# Changing an antibody Fv against a BolA family regulator

The target is a bacterial BolA family transcriptional regulator: MDPEEIKRRIEEAIPDCTASIVDTGGGNHFQATVVSKHFEGKTMVEQHRMVYEALRSSLADETIHAMALQTFTPKDYEKRQ

The starting Fv, with its heavy chain (HC) and light chain (LC) each numbered sequentially: VH: QVQLVQSGAEVKKPGSSVKVSCKASGYKLAVHSLHWVRQAPGQGLEWIGWILPERGFREYNEKFKGKATITADESTNTAYMELSSLRSEDTAVYYCARMSASYGYDYWGQGTLVTVSS VL: DIQMTQSPSTLSASVGDRVTITCRSSQSLTTSNGTSYLEWYQQKPGKAPKLLIYKASTLQSGVPARFSGSGSGTEFTLTISSLQPDDFATYYCFQDWYFPSTFGQGTKVEVK

Modelled complex:
Amino acid sequence: MDPEEIKRRIEEAIPDCTASIVDTGGGNHFQATVVSKHFEGKTMVEQHRMVYEALRSSLADETIHAMALQTFTPKDYEKRQ
Amino acid sequence: QVQLVQSGAEVKKPGSSVKVSCKASGYKLAVHSLHWVRQAPGQGLEWIGWILPERGFREYNEKFKGKATITADESTNTAYMELSSLRSEDTAVYYCARMSASYGYDYWGQGTLVTVSS
Amino acid sequence: DIQMTQSPSTLSASVGDRVTITCRSSQSLTTSNGTSYLEWYQQKPGKAPKLLIYKASTLQSGVPARFSGSGSGTEFTLTISSLQPDDFATYYCFQDWYFPSTFGQGTKVEVK
């Protein structure tokens, strides 16, 4: 699966979102970093649920076999810089 | 009353696998995330991963990818965790726990001791 | 992974003492709206952990009022205002803001 298509689906589903996707192997293993202010007030599991919902069909049919996912608010992401 | 009841203790040889069950009652398993946590003898708690059965979503702590497989059966209201290629360092008590809507693990199973010995 | 460091590792106390346990995280657990995603758990030997406090300072239903939580950012405190016999246990802090979720190493509160 094309990393740009994954990025597009996430950014369309989550408001004010920036996603960075890297293929880590075989076109079905990815690393994803997703930044959105709409993660505020949500636990890590809830933030990850929002991302997985955007990708549900590709997770179900194994076009995404594995994803190493990290989520941040913009403020928390900038602290990591 | 919400309750999580786990399967009984297991003694296993290195290289084998084990499947621990966690049966929920008093609520529908599918609508809350269910998490697995382990505790090696005399050690602290370690988070393994979670499942949300209704959506089929699951994640694993990287440390346990390839070791643990978390599944659920909505028709029996039961979650499972399978541990593969068992080694002595996999000896621990394994807990299932429900994530509350107000956050935090509000209900825990009683724990399942898995002992791996040669 | 976010490191969660508790101090002390072991604490000897008598019934009636005020007990304070500190948890320090390697990253801030406090969001821009002031919510801290830090929990405290109590565990007795042979038993599952029990939730005491969530969001750093909110007392779980059914937990005695002698337990309280405070702190923000990278430093959090669990306080037992007057230790009771039932309170001799191990206490864990836990964060679920960053993936993967992580526990502190635990603080054992034992009889002096």
């Amino acid at each position: 699966m094309d990393p740009e298509e994954i990025k597009r689906r996430i950014e369309e589903a989550i408001p004010d979102c920036t996603a960075s996707i890297v293929d880590t192997g075989g076109g079905n293993h990815f690393q994803a970093t997703v930044v959105s202010k709409h993660f505020e007030g949500k636990t890590m599991v809830e933030q990850h649920r929002m991302v997985y919902e955007a990708l549900r069909s590709s997770l179900a049919d194994e076009t995404i076999h594995a994803m190493a996912l990290q989520t941040f608010t913009p403020k928390d992401y900038e602290k990591r810089q | 009353q919400v309750q999580l009841v786990q399967s009984g203790a297991e003694v296993k040889k290195p290289g084998s696998s084990v499947k621990v069950s966690c049966k929920a009652s008093g609520y529908k398993l599918a609508v809350h995330s269910l998490h697995w946590v382990r505790q090696a003898p005399g050690q602290g708690l370690e988070w393994i991963g979670w499942i949300l059965p209704e959506r089929g979503f699951r994640e694993y702590n990287e440390k346990f990818k390839g070791k643990a497989t978390i599944t659920a059966d909505e028709s029996t209201n039961t979650a499972y965790m399978e541990l593969s290629s068992l080694r002595s360092e996999d000896t621990a008590v394994y807990y299932c726990a429900r994530m509350s809507a107000s956050y935090g693990y509000d209900y825990w199973g009683q724990g399942t001791l898995v002992t791996v010995s040669s | 992974d976010i490191q969660m460091t508790q101090s002390p590792s072991t604490l000897s106390a008598s019934v009636g003492d005020r007990v304070t346990i500190t948890c320090r995280s390697s990253q801030s657990l406090t969001t821009s709206n002031g919510t801290s995603y830090l929990e405290w758990y109590q565990q007795k030997p042979g038993k599952a952990p029990k939730l005491l406090i969530y969001k750093a300072s909110t007392l779980q239903s059914g937990v005695p009022a002698r337990f309280s939580g405070s702190g923000s950012g990278t430093e959090f405190t669990l306080t037992i205002s007057s230790l009771q016999p039932d309170d001799f246990a191990t206490y864990y802090c836990f964060q679920d803001w960053y993936f993967p979720s992580t526990f502190g190493q635990g603080t054992k509160v034992e009889v002096k």

All structures and all shifts in binding described here are computed predictions, and none has been checked by experiment.

## HC L52I and LC N33V

The starting design is the first baseline. It cannot be placed reliably on the target, so its residues have no known contacts. This variant moves a side-chain branch in CDR-H2 with HC L52I and replaces a polar amide in CDR-L1 with LC N33V. It ranks lower. Its placement is also uncertain, so contacts cannot explain the result.

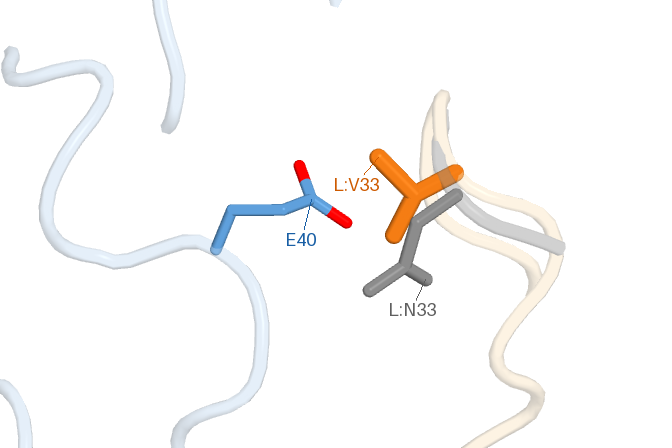
LC N33V near target E40, with the old side chain in gray, the new one in orange and target residues in blue. These views use one predicted model apiece and draw its polar contacts as dashes; some don't hold up in repeat predictions, and the text doesn't count them.

## HC W50E and HC E54W

These CDR-H2 changes trade an aromatic ring for an acid at one position and do the opposite at another. Predicted affinity falls, and no dependable pose emerges. Preserving a loop's overall composition does not preserve its surface, since each group now points from a different place.

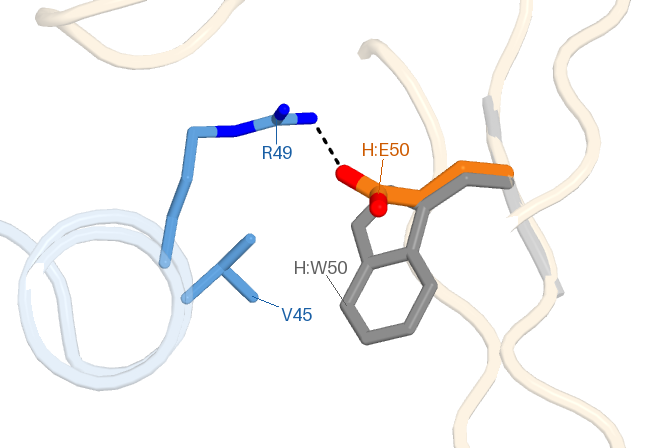
HC W50E with target V45 and R49, the old binder overlaid on the new pose.

## HC R55Y, HC F57W, LC T31R and LC F99Y

In CDR-H2, HC R55Y removes a positive charge and HC F57W enlarges a ring. LC T31R adds a charge to CDR-L1, and LC F99Y adds a hydroxyl to CDR-L3. The set is predicted to be deleterious. The binding mode stays unresolved, and no single change can be blamed.

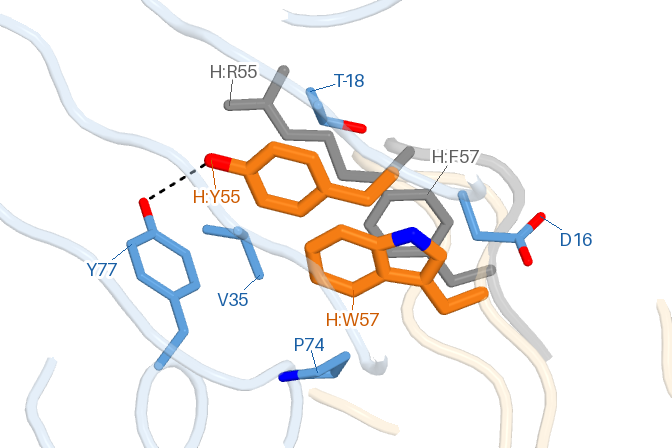
HC F57W and HC R55Y with target D16, T18, V35, P74 and Y77, the old binder overlaid on the new pose.

## HC Y103R, LC T31S, LC Y37L and LC D96I

HC Y103R puts a cation in place of a CDR-H3 ring. LC T31S and LC Y37L shrink two CDR-L1 side chains, while LC D96I makes an acidic CDR-L3 position hydrophobic. Together they are predicted to diminish binding. With no trustworthy complex, this says little about any one of them.

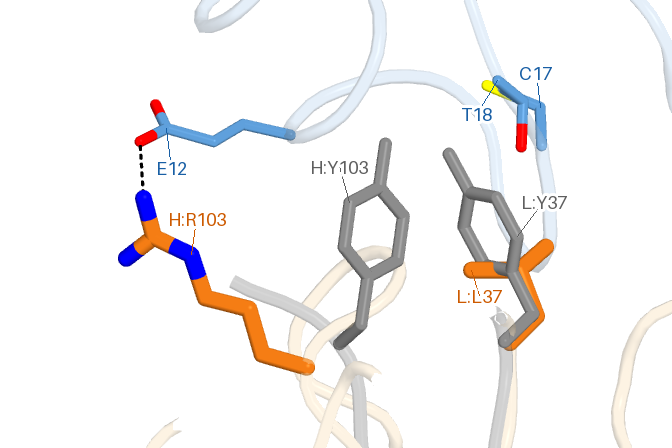
LC Y37L and HC Y103R with target E12, C17 and T18, the old binder overlaid on the new pose.

## HC R55E, HC E59I, LC Y37E and LC S101I

HC R55E reverses a charge in CDR-H2, and HC E59I removes one. LC Y37E brings an acid into CDR-L1, and LC S101I replaces a small polar CDR-L3 residue with a branched hydrocarbon. The variant ranks below the baseline, again without a defined interface to show why.

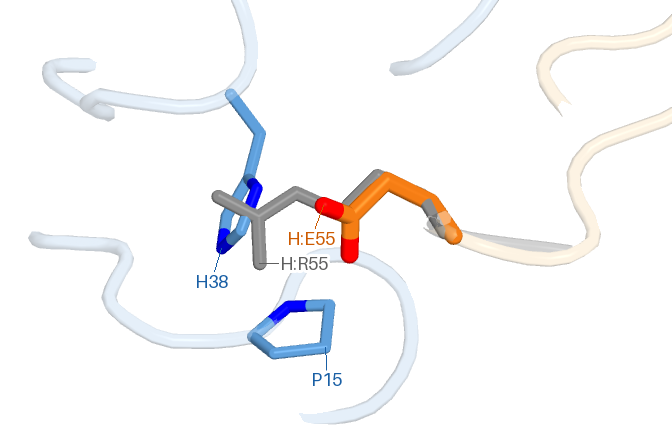
HC R55E with target P15 and H38, the old binder overlaid on the new pose.

## HC E54D

This change keeps a negative charge in CDR-H2 but shortens its reach by one methylene. Predicted affinity drops. The effect belongs to this change alone, although the uncertain pose leaves its cause open.

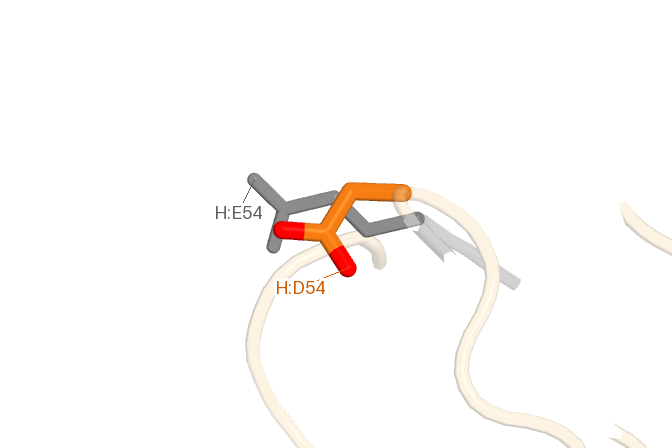
HC E54D, with no target residue near enough to draw.

## HC S33M and LC F99Y

HC S33M replaces a small CDR-H1 hydroxyl side chain with a long, flexible, nonpolar one, and LC F99Y gives the CDR-L3 ring a polar tip. The pair is predicted to be deleterious, and the Fv still finds no settled position. Both variants containing LC F99Y rank lower, but neither tests it alone.

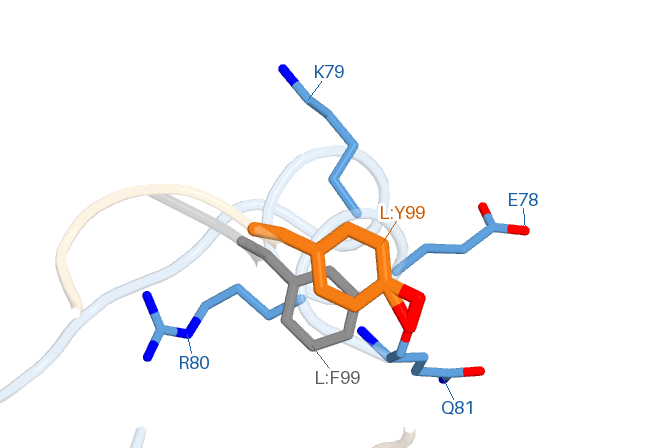
LC F99Y with target E78, K79, R80 and Q81, the old binder overlaid on the new pose.

## HC F57N

Here a broad hydrophobic ring in CDR-H2 becomes a small polar amide. The change is predicted to diminish binding. Loss of nonpolar surface is a possible cause, but there are no reliable contacts to support it.

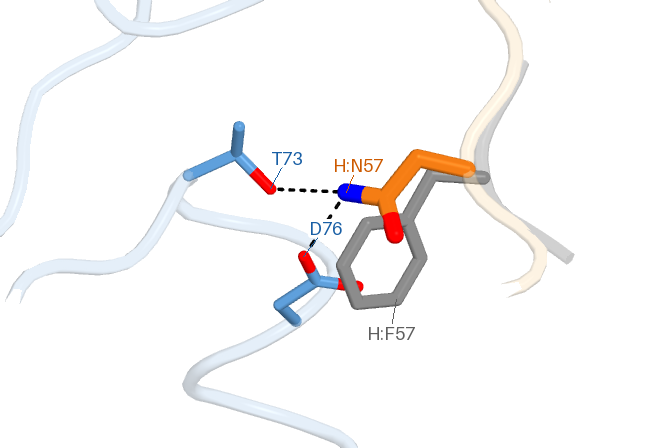
HC F57N with target T73 and D76, the old binder overlaid on the new pose.

## LC D96R and LC S101D

Within CDR-L3, LC D96R turns an acid into a base, and LC S101D introduces an acid farther along. This variant ranks lower. Its pose is too uncertain to tell what either charge faces.

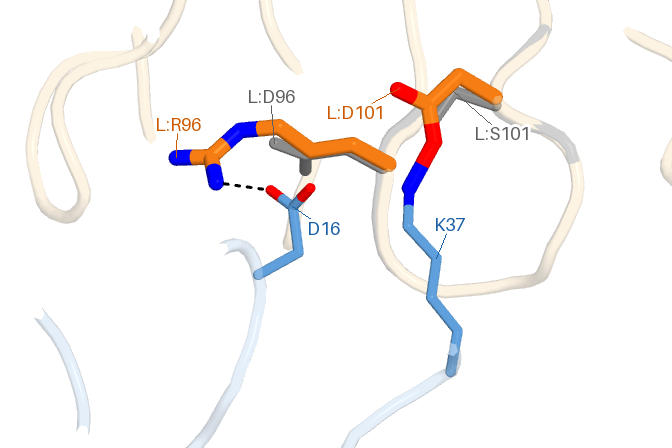
LC D96R and LC S101D with target D16 and K37, the old binder overlaid on the new pose.

## HC F57V

Valine keeps this CDR-H2 position hydrophobic while giving up the ring. Predicted affinity falls, with the placement still in doubt. Since both asparagine and valine rank below phenylalanine, size or aromatic shape may matter here beyond hydrophobicity alone.

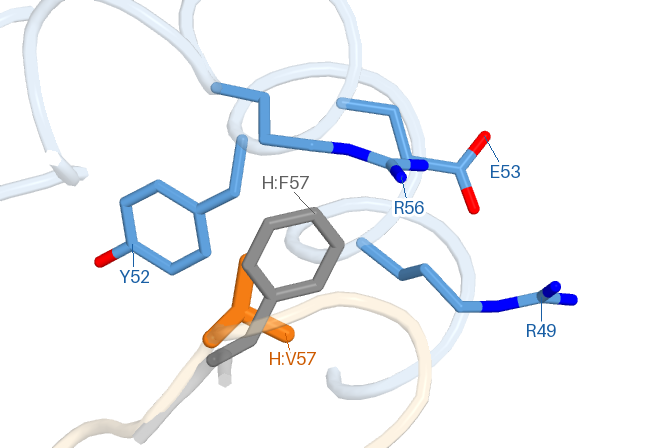
HC F57V with target R49, Y52, E53 and R56.

## HC L52D, HC A101D, LC D96T and LC W97R

HC L52D and HC A101D add acids to CDR-H2 and CDR-H3. In CDR-L3, LC D96T removes an acid and LC W97R replaces an indole with a cation. The old residues, still those of the starting design, have no assignable partners. The combination is predicted to boost binding and becomes the baseline, with all four changes carried forward.

The Fv now adopts a well-defined pose. HC D52 lies against target R49, on a helix, and forms a salt bridge with it. LC R97 forms a salt bridge with target D76. LC T96 rests on target T43, and its backbone hydrogen-bonds to the backbone of target M44. HC D101 makes no persistent contact.

Complementary charges at separate sites plausibly fix the orientation, while a small neutral threonine may let the backbones approach. The changes arrive together, however, so their individual contributions are unknown.

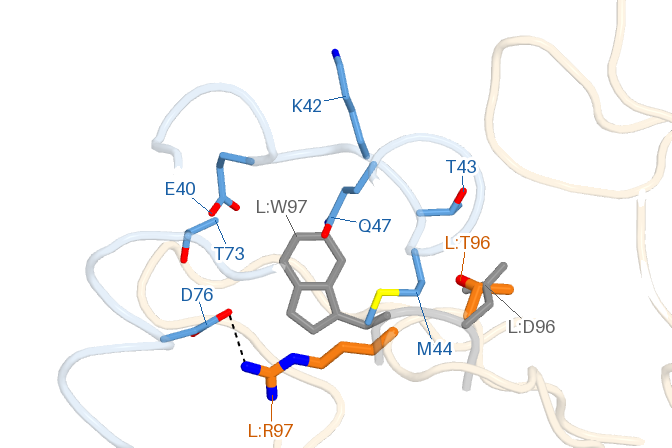
LC W97R and LC D96T with target residues including T43, M44 and D76.

## LC N33I and LC R97W

In the baseline, LC N33 touches target E40 and hydrogen-bonds to both it and target K75, while LC R97 pairs with target D76. This variant makes the first an isoleucine and returns the second to tryptophan. Predicted affinity falls sharply, and the baseline is kept.

The defined pose is lost. An isoleucine side chain cannot hydrogen-bond, and tryptophan has no charge to offer an aspartate. These polar contacts probably help anchor the LC, though either change could account for most of the loss.

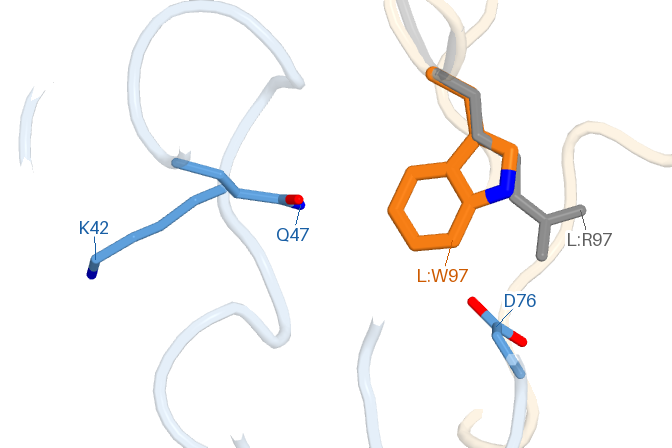
LC R97W with target K42, Q47 and D76, the variant overlaid on the earlier design's pose.

## HC Y105F

HC Y105, in CDR-H3, has no lasting contact with the target, and phenylalanine removes only its hydroxyl. The change is predicted to be neutral and is not adopted.

HC F105 does not engage the target either. Elsewhere, HC W47 loses its contact with target V45 at little apparent cost. The hydroxyl seems dispensable, as might be expected of a group with no partner across the interface.

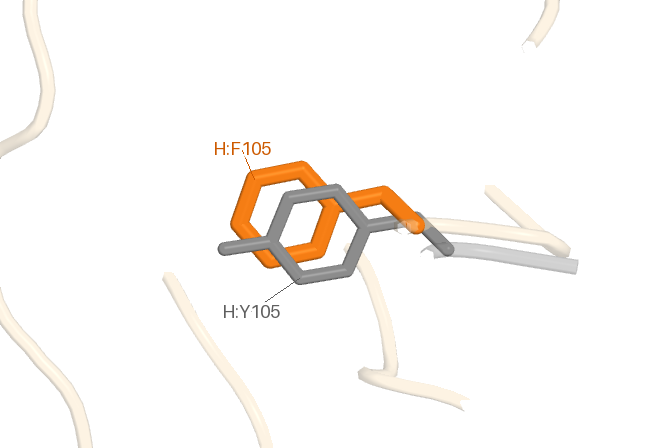
HC Y105F, with no target residue within drawing range.

## HC D52S and HC F57M

HC D52 holds the salt bridge to target R49, and HC F57 spreads across the helical target residues Y52, E53, R56 and L59. The variant substitutes serine and methionine, respectively. It is predicted to be strongly deleterious, so the baseline stands.

The Fv can no longer be positioned with confidence. Serine lacks the charge that complements arginine, and flexible methionine may cover the helix less well than a flat ring. That fits the earlier results for HC F57N and HC F57V, but this pair cannot separate the charge from the ring.

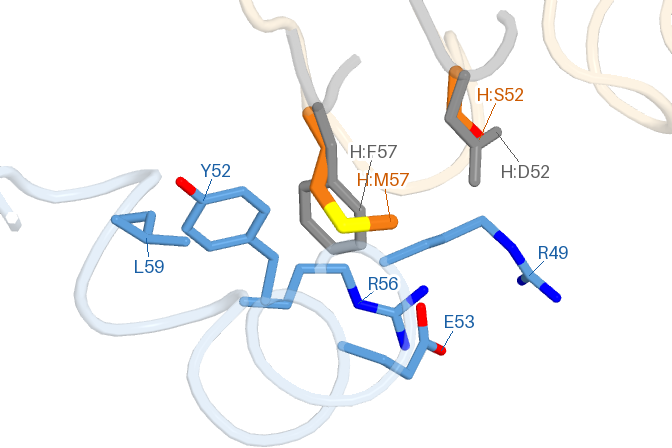
HC F57M and HC D52S with target R49, Y52, E53, R56 and L59.

## LC Y37L

LC Y37, in CDR-L1, lies along the target loop residues G41, K42 and T43 and hydrogen-bonds to the backbone of the first two. Leucine is smaller and has no hydroxyl. The change is predicted to be beneficial and joins the baseline.

LC L37 touches only target T43, but its neighbors gain contacts. LC T31 now meets target G41, and LC S32 forms hydrogen bonds with target E40, including one through backbone. Meanwhile, HC Y103 loses its hydrogen bond to the backbone of target G41, and HC D52 no longer nestles against target R49, though their salt bridge remains.

The smaller residue may let the rest of CDR-L1 settle against the target loop. The same change appeared earlier in a lower-ranking group, which shows how companions and background can obscure a substitution's effect.

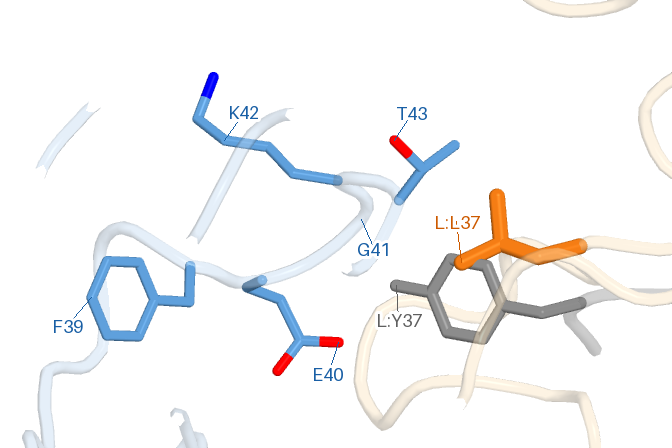
LC Y37L with target F39, E40, G41, K42 and T43.

## HC S33T and LC F99L

HC S33, in CDR-H1, makes no consistent target contact, while LC F99, in CDR-L3, sits against target M44 and H48. Threonine adds a methyl group to the first, and leucine replaces the ring of the second. Predicted affinity rises substantially, and both changes enter the baseline.

HC T33 now reaches target R49. LC L99 keeps the contact with target M44 but leaves target H48, and LC S32 gives up a hydrogen bond to target E40 while retaining the backbone one. The added methyl may fill a gap beside the arginine, and leucine may fit the methionine more comfortably. Neither change is tested alone, so the gain belongs to the pair.

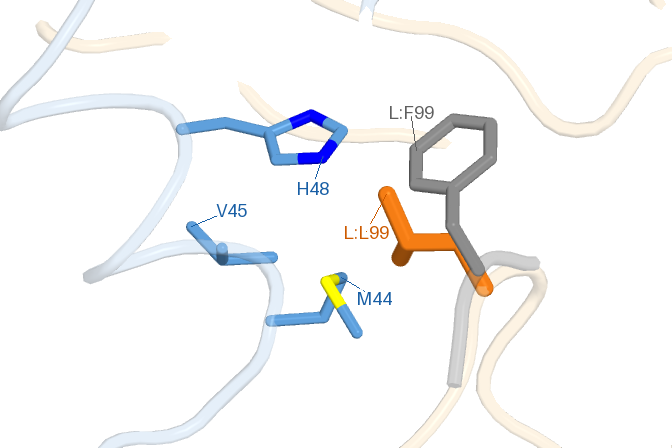
LC F99L with target M44, V45 and H48.

## HC E54D and LC T31A

HC E54 only grazes target R56, whereas LC T31 hydrogen-bonds to target E40 and leans on target G41. Both side chains are shortened, to aspartate and alanine respectively. The variant ranks lower and is set aside.

HC D54 stays at the margin of target R56. LC A31 merely brushes target E40 and G41, although LC L37 gains a contact with target K42. Losing the threonine's hydrogen bond and close fit is a likely cost. Yet HC E54D alone also ranked lower in the starting design, so it may share the responsibility.

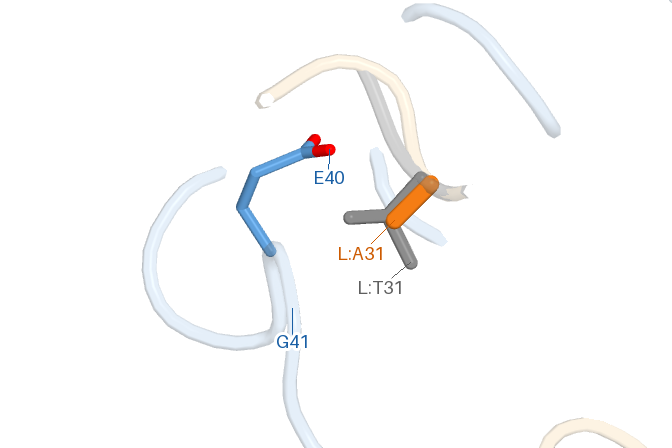
LC T31A with target E40 and G41.

## LC L37Y

LC L37 contacts target T43, and this change restores the original tyrosine. It is predicted to diminish binding greatly, and leucine is retained.

LC Y37 recovers its contacts with target G41, K42 and T43, including the hydrogen bonds to backbone. LC S32 also meets target K75, LC N33 gains a hydrogen bond to target E40, and LC L99 reaches target H48. However, LC T31 comes away from target G41, and both LC S32 and LC N33 lose their backbone hydrogen bonds with target E40.

The forward and reverse changes agree, suggesting that tyrosine's bulk disturbs the seating of CDR-L1. A residue can make more contacts of its own and still give a lower-ranking design.

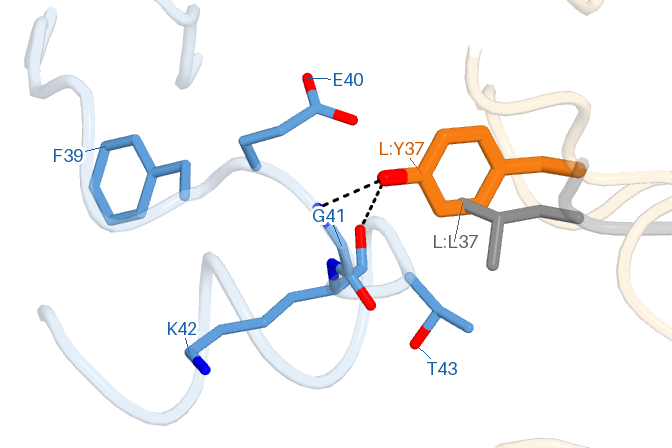
LC L37Y with target F39, E40, G41, K42 and T43.

## The resulting design and what the target favors

The best design carries HC S33T, HC L52D and HC A101D, together with LC Y37L, LC D96T, LC W97R and LC F99L. It ranks far above the start and has a confidently predicted interface.

Its sequence is: VH: QVQLVQSGAEVKKPGSSVKVSCKASGYKLAVHTLHWVRQAPGQGLEWIGWIDPERGFREYNEKFKGKATITADESTNTAYMELSSLRSEDTAVYYCARMSDSYGYDYWGQGTLVTVSS VL: DIQMTQSPSTLSASVGDRVTITCRSSQSLTTSNGTSLLEWYQQKPGKAPKLLIYKASTLQSGVPARFSGSGSGTEFTLTISSLQPDDFATYYCFQTRYLPSTFGQGTKVEVK

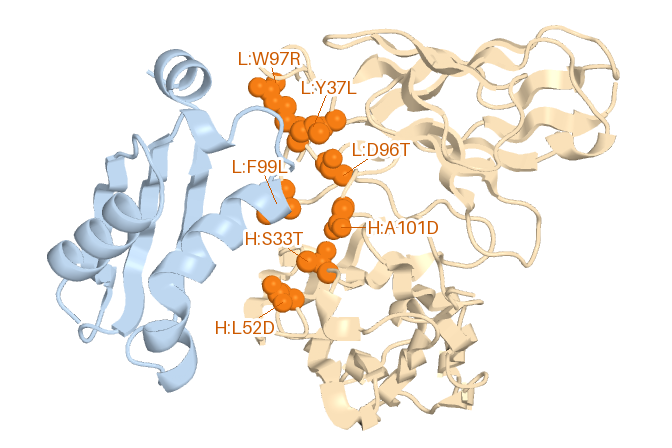
The whole final complex, with the target in pale blue, the binder in pale orange and side chains that differ from the start as orange spheres.

On the target's helical face, the predictions favor an acid at HC position 52 to pair with target R49, with a compact threonine at HC position 33 alongside. They favor phenylalanine at HC position 57, spanning target Y52, E53, R56 and L59. Around these, HC W50 covers target V45, R49 and Y52, HC H35 touches target V45, and HC E59 hydrogen-bonds to target H48 and Y52. HC R55 forms a salt bridge with target E53, despite lying near the like charges of target R49 and R56. These surrounding residues are never tested singly.

At the target loop from E40 to T43, the predictions favor modest side chains and a close approach. LC T31, S32 and N33 supply hydrogen bonds to target E40, LC T35 meets target G41, and HC Y103 covers target K42 and T43. Leucine at LC position 37, against target T43, is the best-supported single choice. In CDR-L3, the favored combination is a small neutral LC T96 beside target T43 and M44, a positive LC R97 for target D76, and an aliphatic LC L99 on target M44.

The predictions argue against tyrosine at LC position 37 and against replacing the ring at HC position 57 with a smaller side chain. They also disfavor removing the salt-bridging charges or the polar CDR-L1 groups facing target E40, although that evidence comes from combined changes.